The starting design was an 82-residue minibinder of three helices, set against a largely helical surface of a TetR family transcriptional regulator C-terminal domain-containing protein from Gammaproteobacteria.

Target sequence: MLCQGKCIAVTHGAKVADLSETMRLALKRGTRGIIGRLAQAIEAGMADGSLSIKGSAHDNAESLYQLWLGASVMVKIGRTTHPFEIAMKTTRQILHLSA

Starting design: KKKKKKTKFDKKVEELVDDAIEAFKKLQEKLDDDDADDDEIEEAAAELDEYLYAAFALVAVTNNPELKEKFRKSKKAYIEFI

This is the structural model for those sequences.
């Protein structure tokens, strides 16, 4: 019984595996690309004085992407935008807005 | 100092917001298209989510009110969609 909820994926194996595997690979590639674009934007903001960070631009971009992914999930679950407000506060703290 | 000039940062944020708007438009078109299959719809939805997560993060720190409003409209439409 340990995997009955997770074994539903095995029962729909071709659909979930194809959707999950095809979608997983697409998300993996897209996520990497988008995080790179976030890092480039953070670097541009540091160069022009719009923001400052601790640590690397890439690590902060990963953290922000993960933060907003989680916030988006919580918005869908709760049907409220409150998680976006919390994520916004955290984003401003991480990027140390100078303006 | 001229307040309306877009910084390189603002331009990168604008690109992401524009991409999110186009991705949302593509998703709406796929949902209205009787010929679109489930894989096409899921791909469009995944693309939208990727741009939205990035746009949410960067709009938080932009000082450009035009970009904030453009993204606000897209965010509202997305929330109502889900």
């Amino acid at each position: 019984m340990l995997c009955q909820g997770k074994c539903i994926a095995v029962t729909h194996g071709a659909k979930v595996a194809d959707l999950s595997e095809t979608m997983r690979l697409a998300l993996k590639r897209g996520t990497r690309g988008i995080i790179g674009r976030l890092a480039q934007a953070i670097e541009a903001g540091m160069a022009d004085g719009s923001l400052s960070i601790k640590g690397s631009a890439h690590d902060n971009a990963e953290s922000l992407y993960q933060l907003w992914l989680g916030a988006s999930v919580m918005v869908k679950i709760g049907r409220t935008t409150h998680p976006f407000e919390i994520a916004m506060k955290t984003t401003r703290q991480i990027l140390h807005l100078s303006a | 100092k001229k307040k309306k000039k877009k910084t390189k940062f603002d331009k990168k944020v604008e690109e992401l917001v524009d991409d999110a708007i186009e991705a949302f438009k593509k998703l709406q078109e796929k949902l209205d298209d009787d010929d679109a299959d489930d894989d096409e719809i899921e791909e469009a939805a995944a693309e939208l989510d990727e741009y939205l997560y990035a746009a949410f993060a960067l709009v938080a720190v932009t000082n450009n009110p035009e970009l904030k409003e453009k993204f606000r409209k897209s965010k509202k439409a997305y929330i109502e969609f889900i």

All structures and binding effects described here were predicted by computation, and none was measured.

The binder's helix 2 formed the middle of the interface, laying Tyr53, Phe56 and Leu58 against mostly nonpolar target residues. On one flank, helix 1 contributed Phe9 and a salt bridge from Asp19 to target Arg37. On the other, helix 3 reached target Lys76, Thr81 and Phe84.

## Mutant 1: F9N/Y53L

F9N/Y53L ranked lower than the starting design, which remained the parent sequence. Binder Phe9 had rested against target Ala41, Ala44, Gly45 and Leu51, and Tyr53 against target Tyr65, Trp68, Leu69 and Ser72. The mutant could not be placed reliably, perhaps because it lacked both broad aromatic surfaces.

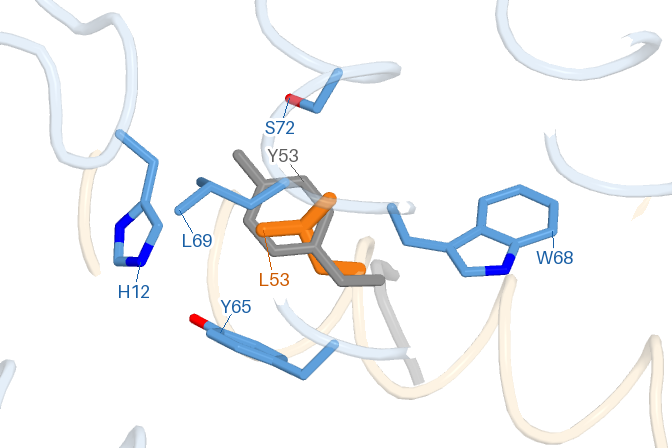
Y53L beside target Tyr65, Trp68, Leu69 and Ser72, with the old side chain gray, the new one orange and target residues blue. Only one of the repeated predictions is pictured each time, with dashes for its possible hydrogen bonds; only those that persist from model to model count as bonds in the text.

## Mutant 2: L16W/Y53V

L16W/Y53V was predicted to bind more weakly, and its position on the target was uncertain. Tryptophan may have crowded target Arg37, where binder Leu16 had lain, or valine may have been too short to cover the patch held by the binder's Tyr53.

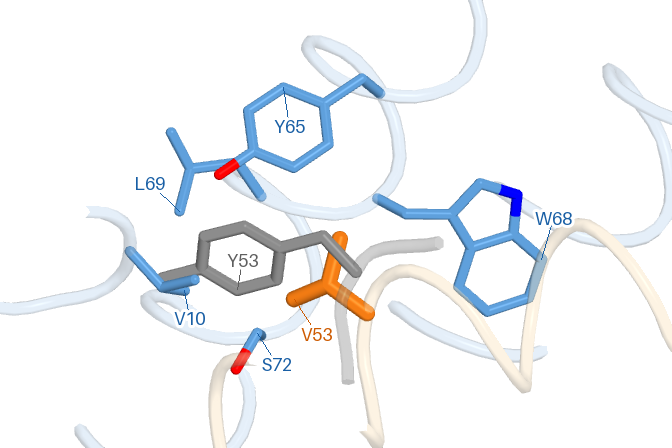
Y53V with target Tyr65, Trp68, Leu69 and Ser72.

## Mutant 3: F56M

The single substitution F56M came out ahead in the prediction and entered the parent sequence. Methionine on helix 2 met target Trp68 and Phe84, just as phenylalanine had, so the contacts alone did not explain the gain. A flexible thioether chain may have fitted these aromatic residues better than a rigid ring.

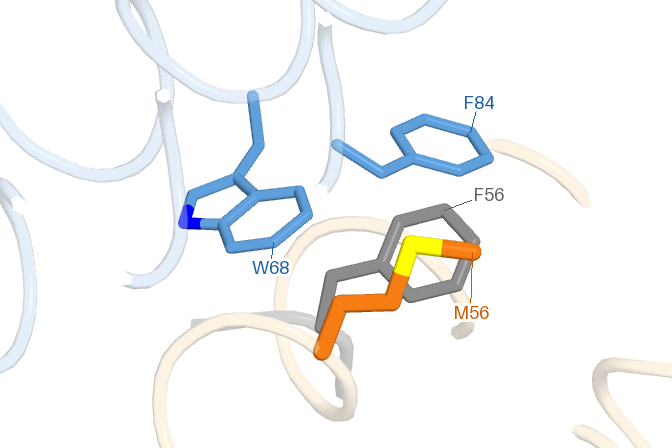
F56M with target Trp68 and Phe84.

## Mutant 4: D49R/L58M/A60L

D49R/L58M/A60L ranked far lower, with no dependable model of the complex. In the parent's helix 2, Asp49 had grazed target His12, Leu58 had met target Leu38, and Ala60 had adjoined target Met88 while hydrogen bonding through its backbone to target Arg92. So close an approach may leave little room for leucine, although any of the substitutions could have contributed.

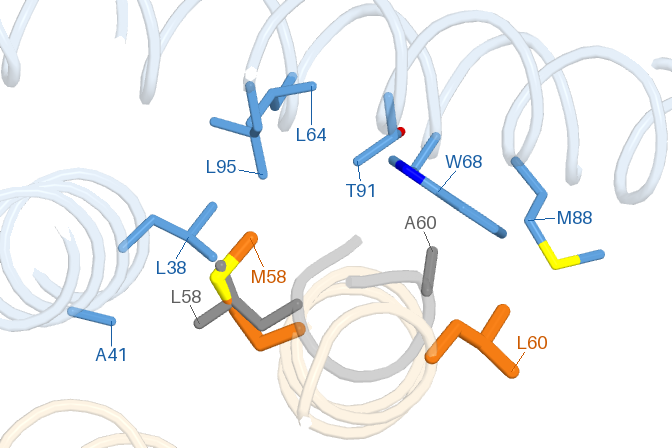
A60L and L58M among target Leu38, Trp68, Met88 and Thr91.

## Mutant 5: T7S/L31P

The prediction put T7S/L31P behind the parent sequence. Ser7, in a binder loop, gained a hydrogen bond to target Asp48, and binder Ile82 gained contact with target Lys76, but position 31 lost its hold on target Leu2. Proline lacks a backbone amide hydrogen and may also have disturbed helix 1, outweighing those gains.

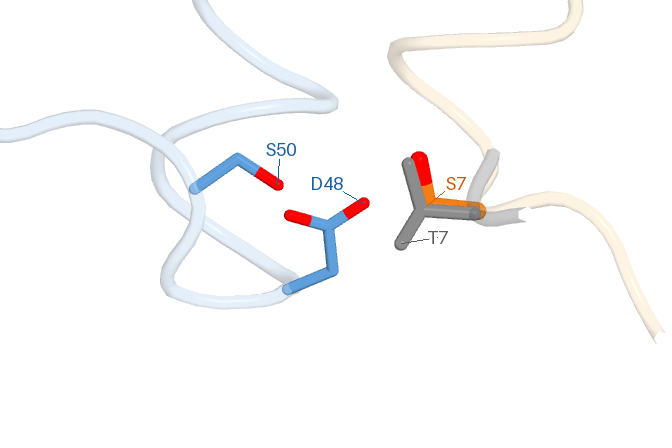
T7S near target Asp48 and Ser50.

## Mutant 6: E50S/A57T/A60W

E50S/A57T/A60W was predicted to destabilize the complex, whose arrangement became uncertain. Binder Glu50 had reached target His12 and Gly30, while the two alanines had sat against target Trp68 and Met88. Enlarging them plausibly pushed helix 2 away, though shortening position 50 could also have mattered.

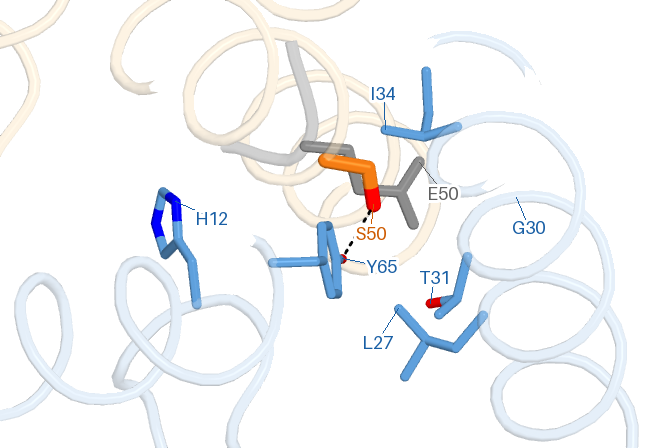
E50S with target His12, Gly30, Ile34 and Tyr65.

## Mutant 7: L58Q/I79S

L58Q/I79S came out far behind in the prediction and could not be positioned with confidence. Both substitutions made nonpolar side chains polar. Binder Ile79 had only brushed target Thr81 and Phe84, so the likelier cost was putting an amide where the binder's Leu58 had met target Leu38.

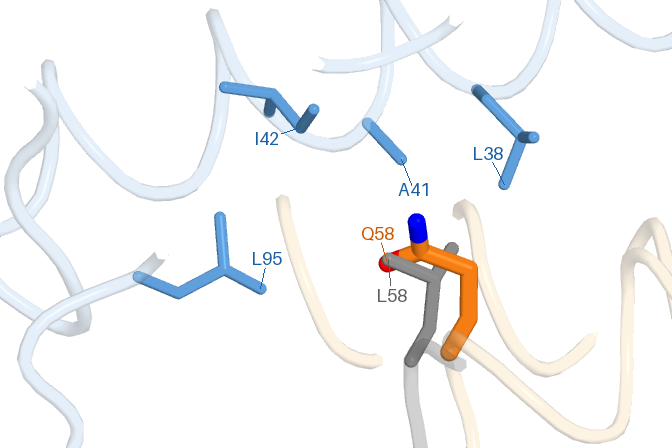
L58Q among target Leu38, Ala41, Ile42 and Leu95.

## Mutant 8: L16F/D19E/L27N

With L16F/D19E/L27N, the design ranked lower and had no clear binding mode. Binder Leu16 and Asp19 had both engaged target Arg37, and a bulkier ring or longer acid may have upset that arrangement. Binder Leu27 had no lasting target contact, but asparagine there might have weakened helix 1.

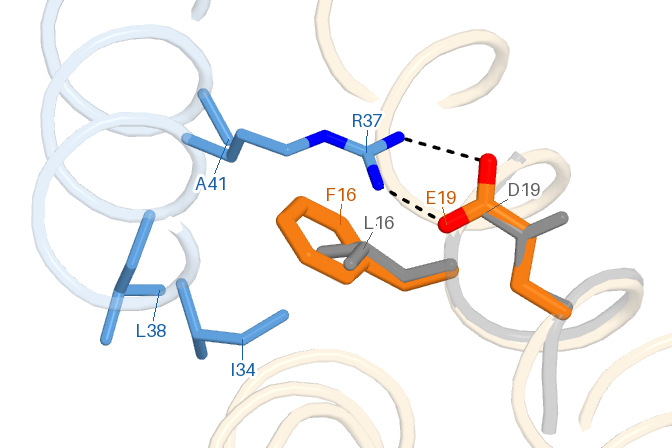
L16F and D19E around target Ile34, Arg37, Leu38 and Ala41.

## Mutant 9: A54Y

A54Y alone was predicted to bind far more weakly. The alanine on helix 2 had lightly touched target Ile34 and Leu38. No trustworthy placement emerged for the mutant, suggesting that a space suited to a methyl group could not take a phenol ring.

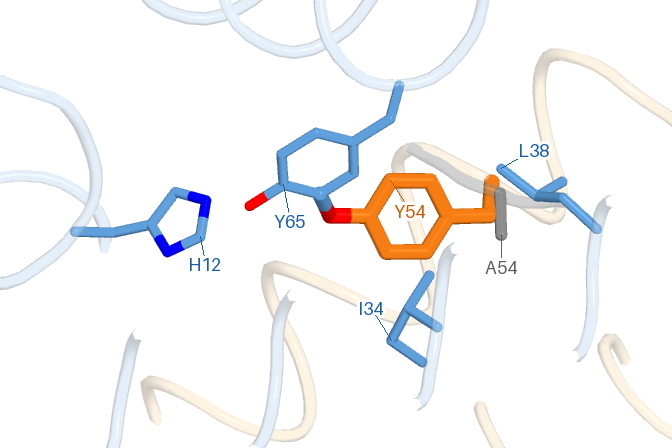
A54Y with target Ile34, Leu38 and Tyr65.

## Mutant 10: F9L/L31A

F9L/L31A ranked about level with the parent sequence and was not kept. Binder Leu9 retained target Ala41, Leu51 and the backbone hydrogen bond to Asp48, while giving up target Gly45 and Ser50. Binder Ala31 no longer reached target Leu2. That contact appeared dispensable, and an aliphatic side chain seemed adequate at position 9.

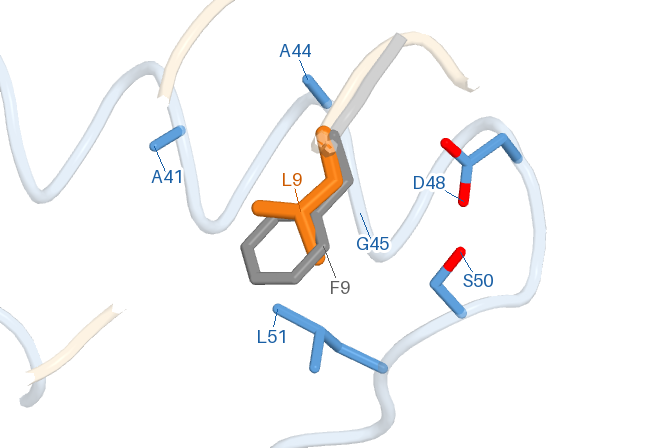
F9L beside target Ala41, Gly45, Asp48 and Leu51.

## Mutant 11: K12E/Y51S/I79A

K12E/Y51S/I79A left predicted binding essentially unchanged, and the parent sequence stood. Binder Glu12 kept target Ala41 and added Gln40, whereas Ser51 only skimmed target Ile34. Binder Ala79 had no regular partner, and Val61 lost target Arg92 and Leu95. Either these contacts mattered little or gains offset losses.

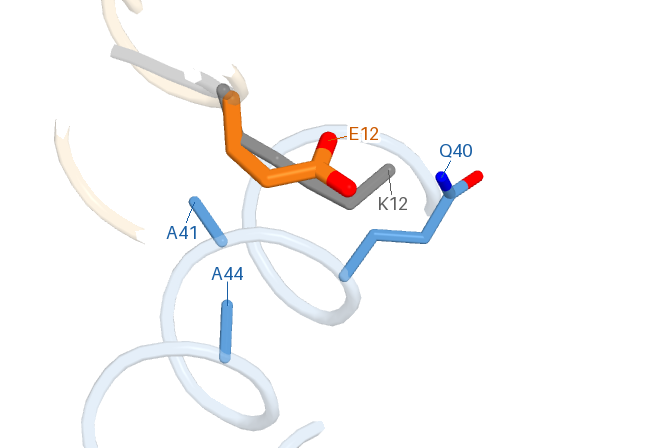
K12E with target Gln40, Ala41 and Ala44.

## Mutant 12: D49N

D49N came out behind in the prediction. The faint contact between this helix 2 position and target His12 disappeared, while binder Ala60 gained one with target Trp68. These small shifts explained little. Since the two side chains are similar in shape, the negative charge may have been useful.

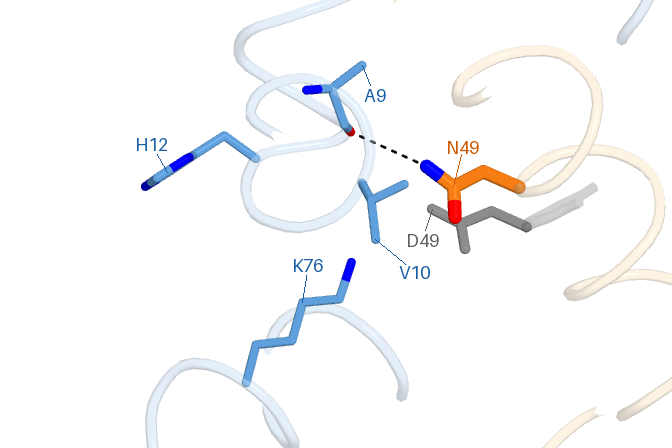
D49N near target Val10, His12 and Lys76.

## Mutant 13: F9Q/L31H

Weaker binding was predicted for F9Q/L31H, with no settled geometry. Leucine and alanine had been tolerated at these same helix 1 positions. Glutamine, like asparagine earlier, probably suited the nonpolar patch at target Ala41 and Leu51 poorly, although neither amide was tested alone.

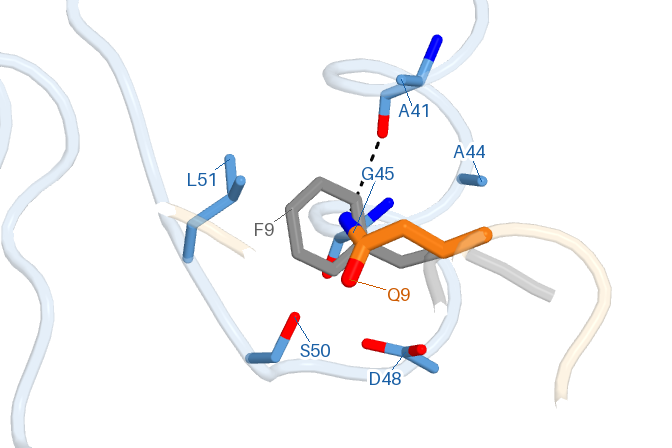
F9Q beside target Ala41, Gly45, Asp48 and Leu51.

## Mutant 14: K12N/E42L/A60L

K12N/E42L/A60L ranked lower, and its contacts could not be assigned reliably. Binder Lys12 had leaned on target Ala41, and Glu42 had grazed target Ala9 and Met23. Crowding between the enlarged position 60 and target Met88 was again a possible cause, though not an isolated one.

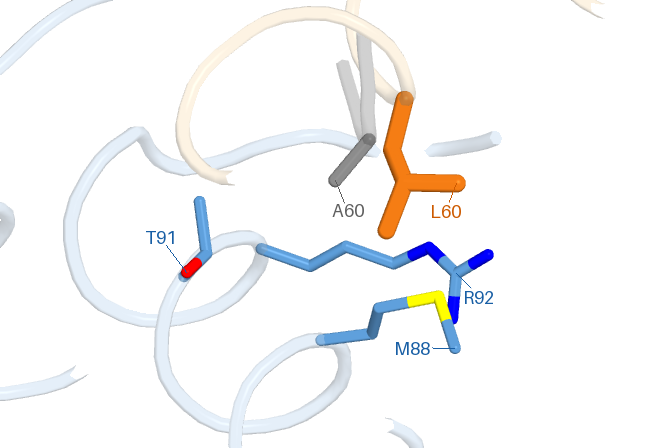
A60L with target Met88, Thr91 and Arg92.

## Mutant 15: D39E/E50N

D39E/E50N was predicted to bind far more tightly and became the parent sequence. On helix 2, the longer Glu39 formed a hydrogen bond to target Ser20, where aspartate had found no steady partner. Binder position 50 exchanged target His12 and Gly30 for Ile34 and Tyr65, hydrogen bonding to the latter. Both new polar contacts plausibly helped, but their shares could not be separated.

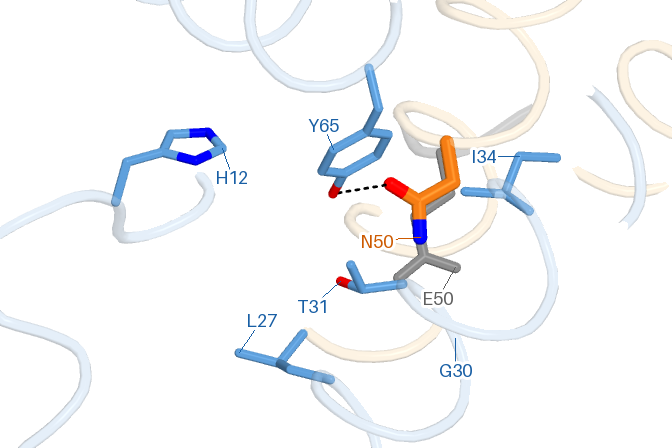
E50N among target His12, Gly30, Ile34 and Tyr65.

## Mutant 16: E39D/N50L

E39D/N50L fell far behind the new parent sequence in the prediction. Restoring binder Asp39 removed the hydrogen bond to target Ser20. Binder Leu50, whose side chain cannot hydrogen bond, lay against target Gly30 and Thr31 instead of Ile34 and Tyr65. The loss supported the value of one or both polar links.

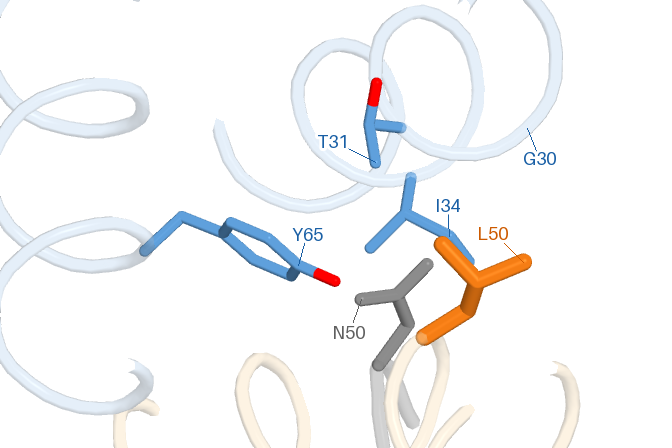
N50L with target Gly30, Thr31, Ile34 and Tyr65.

## Mutant 17: K8P/A45L/I79L

K8P/A45L/I79L was predicted to stabilize the complex, and all three substitutions were carried forward. Binder Pro8, at the start of helix 1 where proline is usually tolerated, rested against target Asp48 in place of a backbone hydrogen bond. Leu45 on helix 2 reached target Cys3, and Leu79 on helix 3 engaged target Thr81 and Phe84. Added nonpolar contact around the rim may explain their joint benefit.

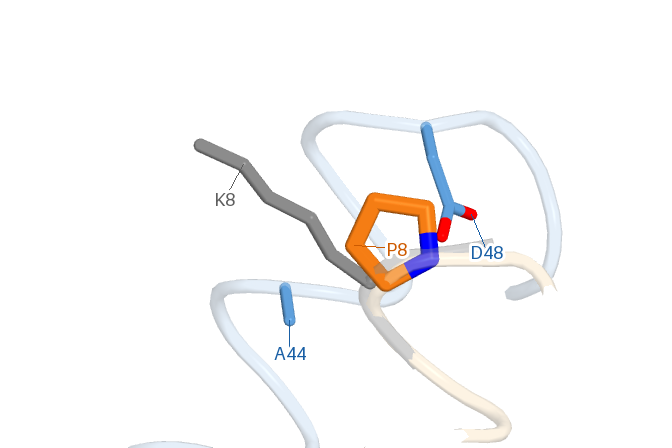
K8P near target Ala44 and Asp48.

## Mutant 18: Y53F/F81L/I82V

Y53F/F81L/I82V ranked lower. Binder Phe53 kept the tyrosine's neighbours but lost its hydrogen bond to target Ser72. Binder position 81 remained without a steady contact, Val82 brushed target Gly5 instead of Lys76, and Val61 lost target His96. The missing hydroxyl was a plausible cause, though it was not tested alone.

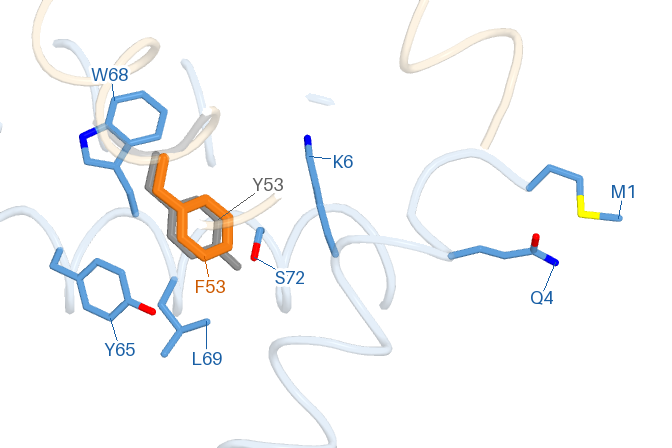
Y53F with target Tyr65, Trp68, Leu69 and Ser72.

## What the target wants from a binder

The best design overall was mutant 17, which carried K8P/D39E/A45L/E50N/F56M/I79L and ranked far higher than the start, with a confidently predicted interface.

Final sequence: KKKKKKTPFDKKVEELVDDAIEAFKKLQEKLDDDDADDEEIEEALAELDNYLYAAMALVAVTNNPELKEKFRKSKKAYLEFI

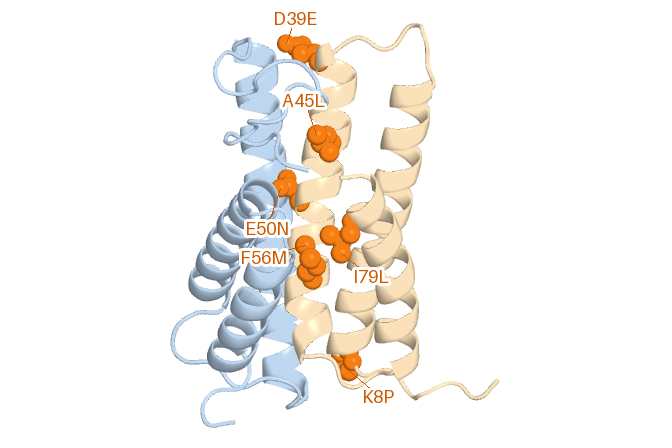
The whole final complex, with the target pale blue, the binder pale orange and side chains that differ from the start as orange spheres.

The predictions favored an interface carried by binder helix 2: tyrosine at 53 against target Tyr65, Trp68, Leu69 and Ser72, methionine at 56 beside target Trp68 and Phe84, and leucine at 58 on target Leu38. The largest gain came with binder Glu39 and Asn50 together, hydrogen bonding to target Ser20 and Tyr65. On the flanks, the favored designs kept a nonpolar residue at 9 and the Asp19 salt bridge to target Arg37, and benefited from binder Pro8, Leu45 and Leu79 as a group.

The predictions disfavored a bulky residue at binder position 54 and a neutral amide in place of Asp49. On the less direct evidence of combined substitutions, they also disfavored enlarging binder Ala60, replacing Tyr53, making position 9 or 58 polar, and putting proline at 31.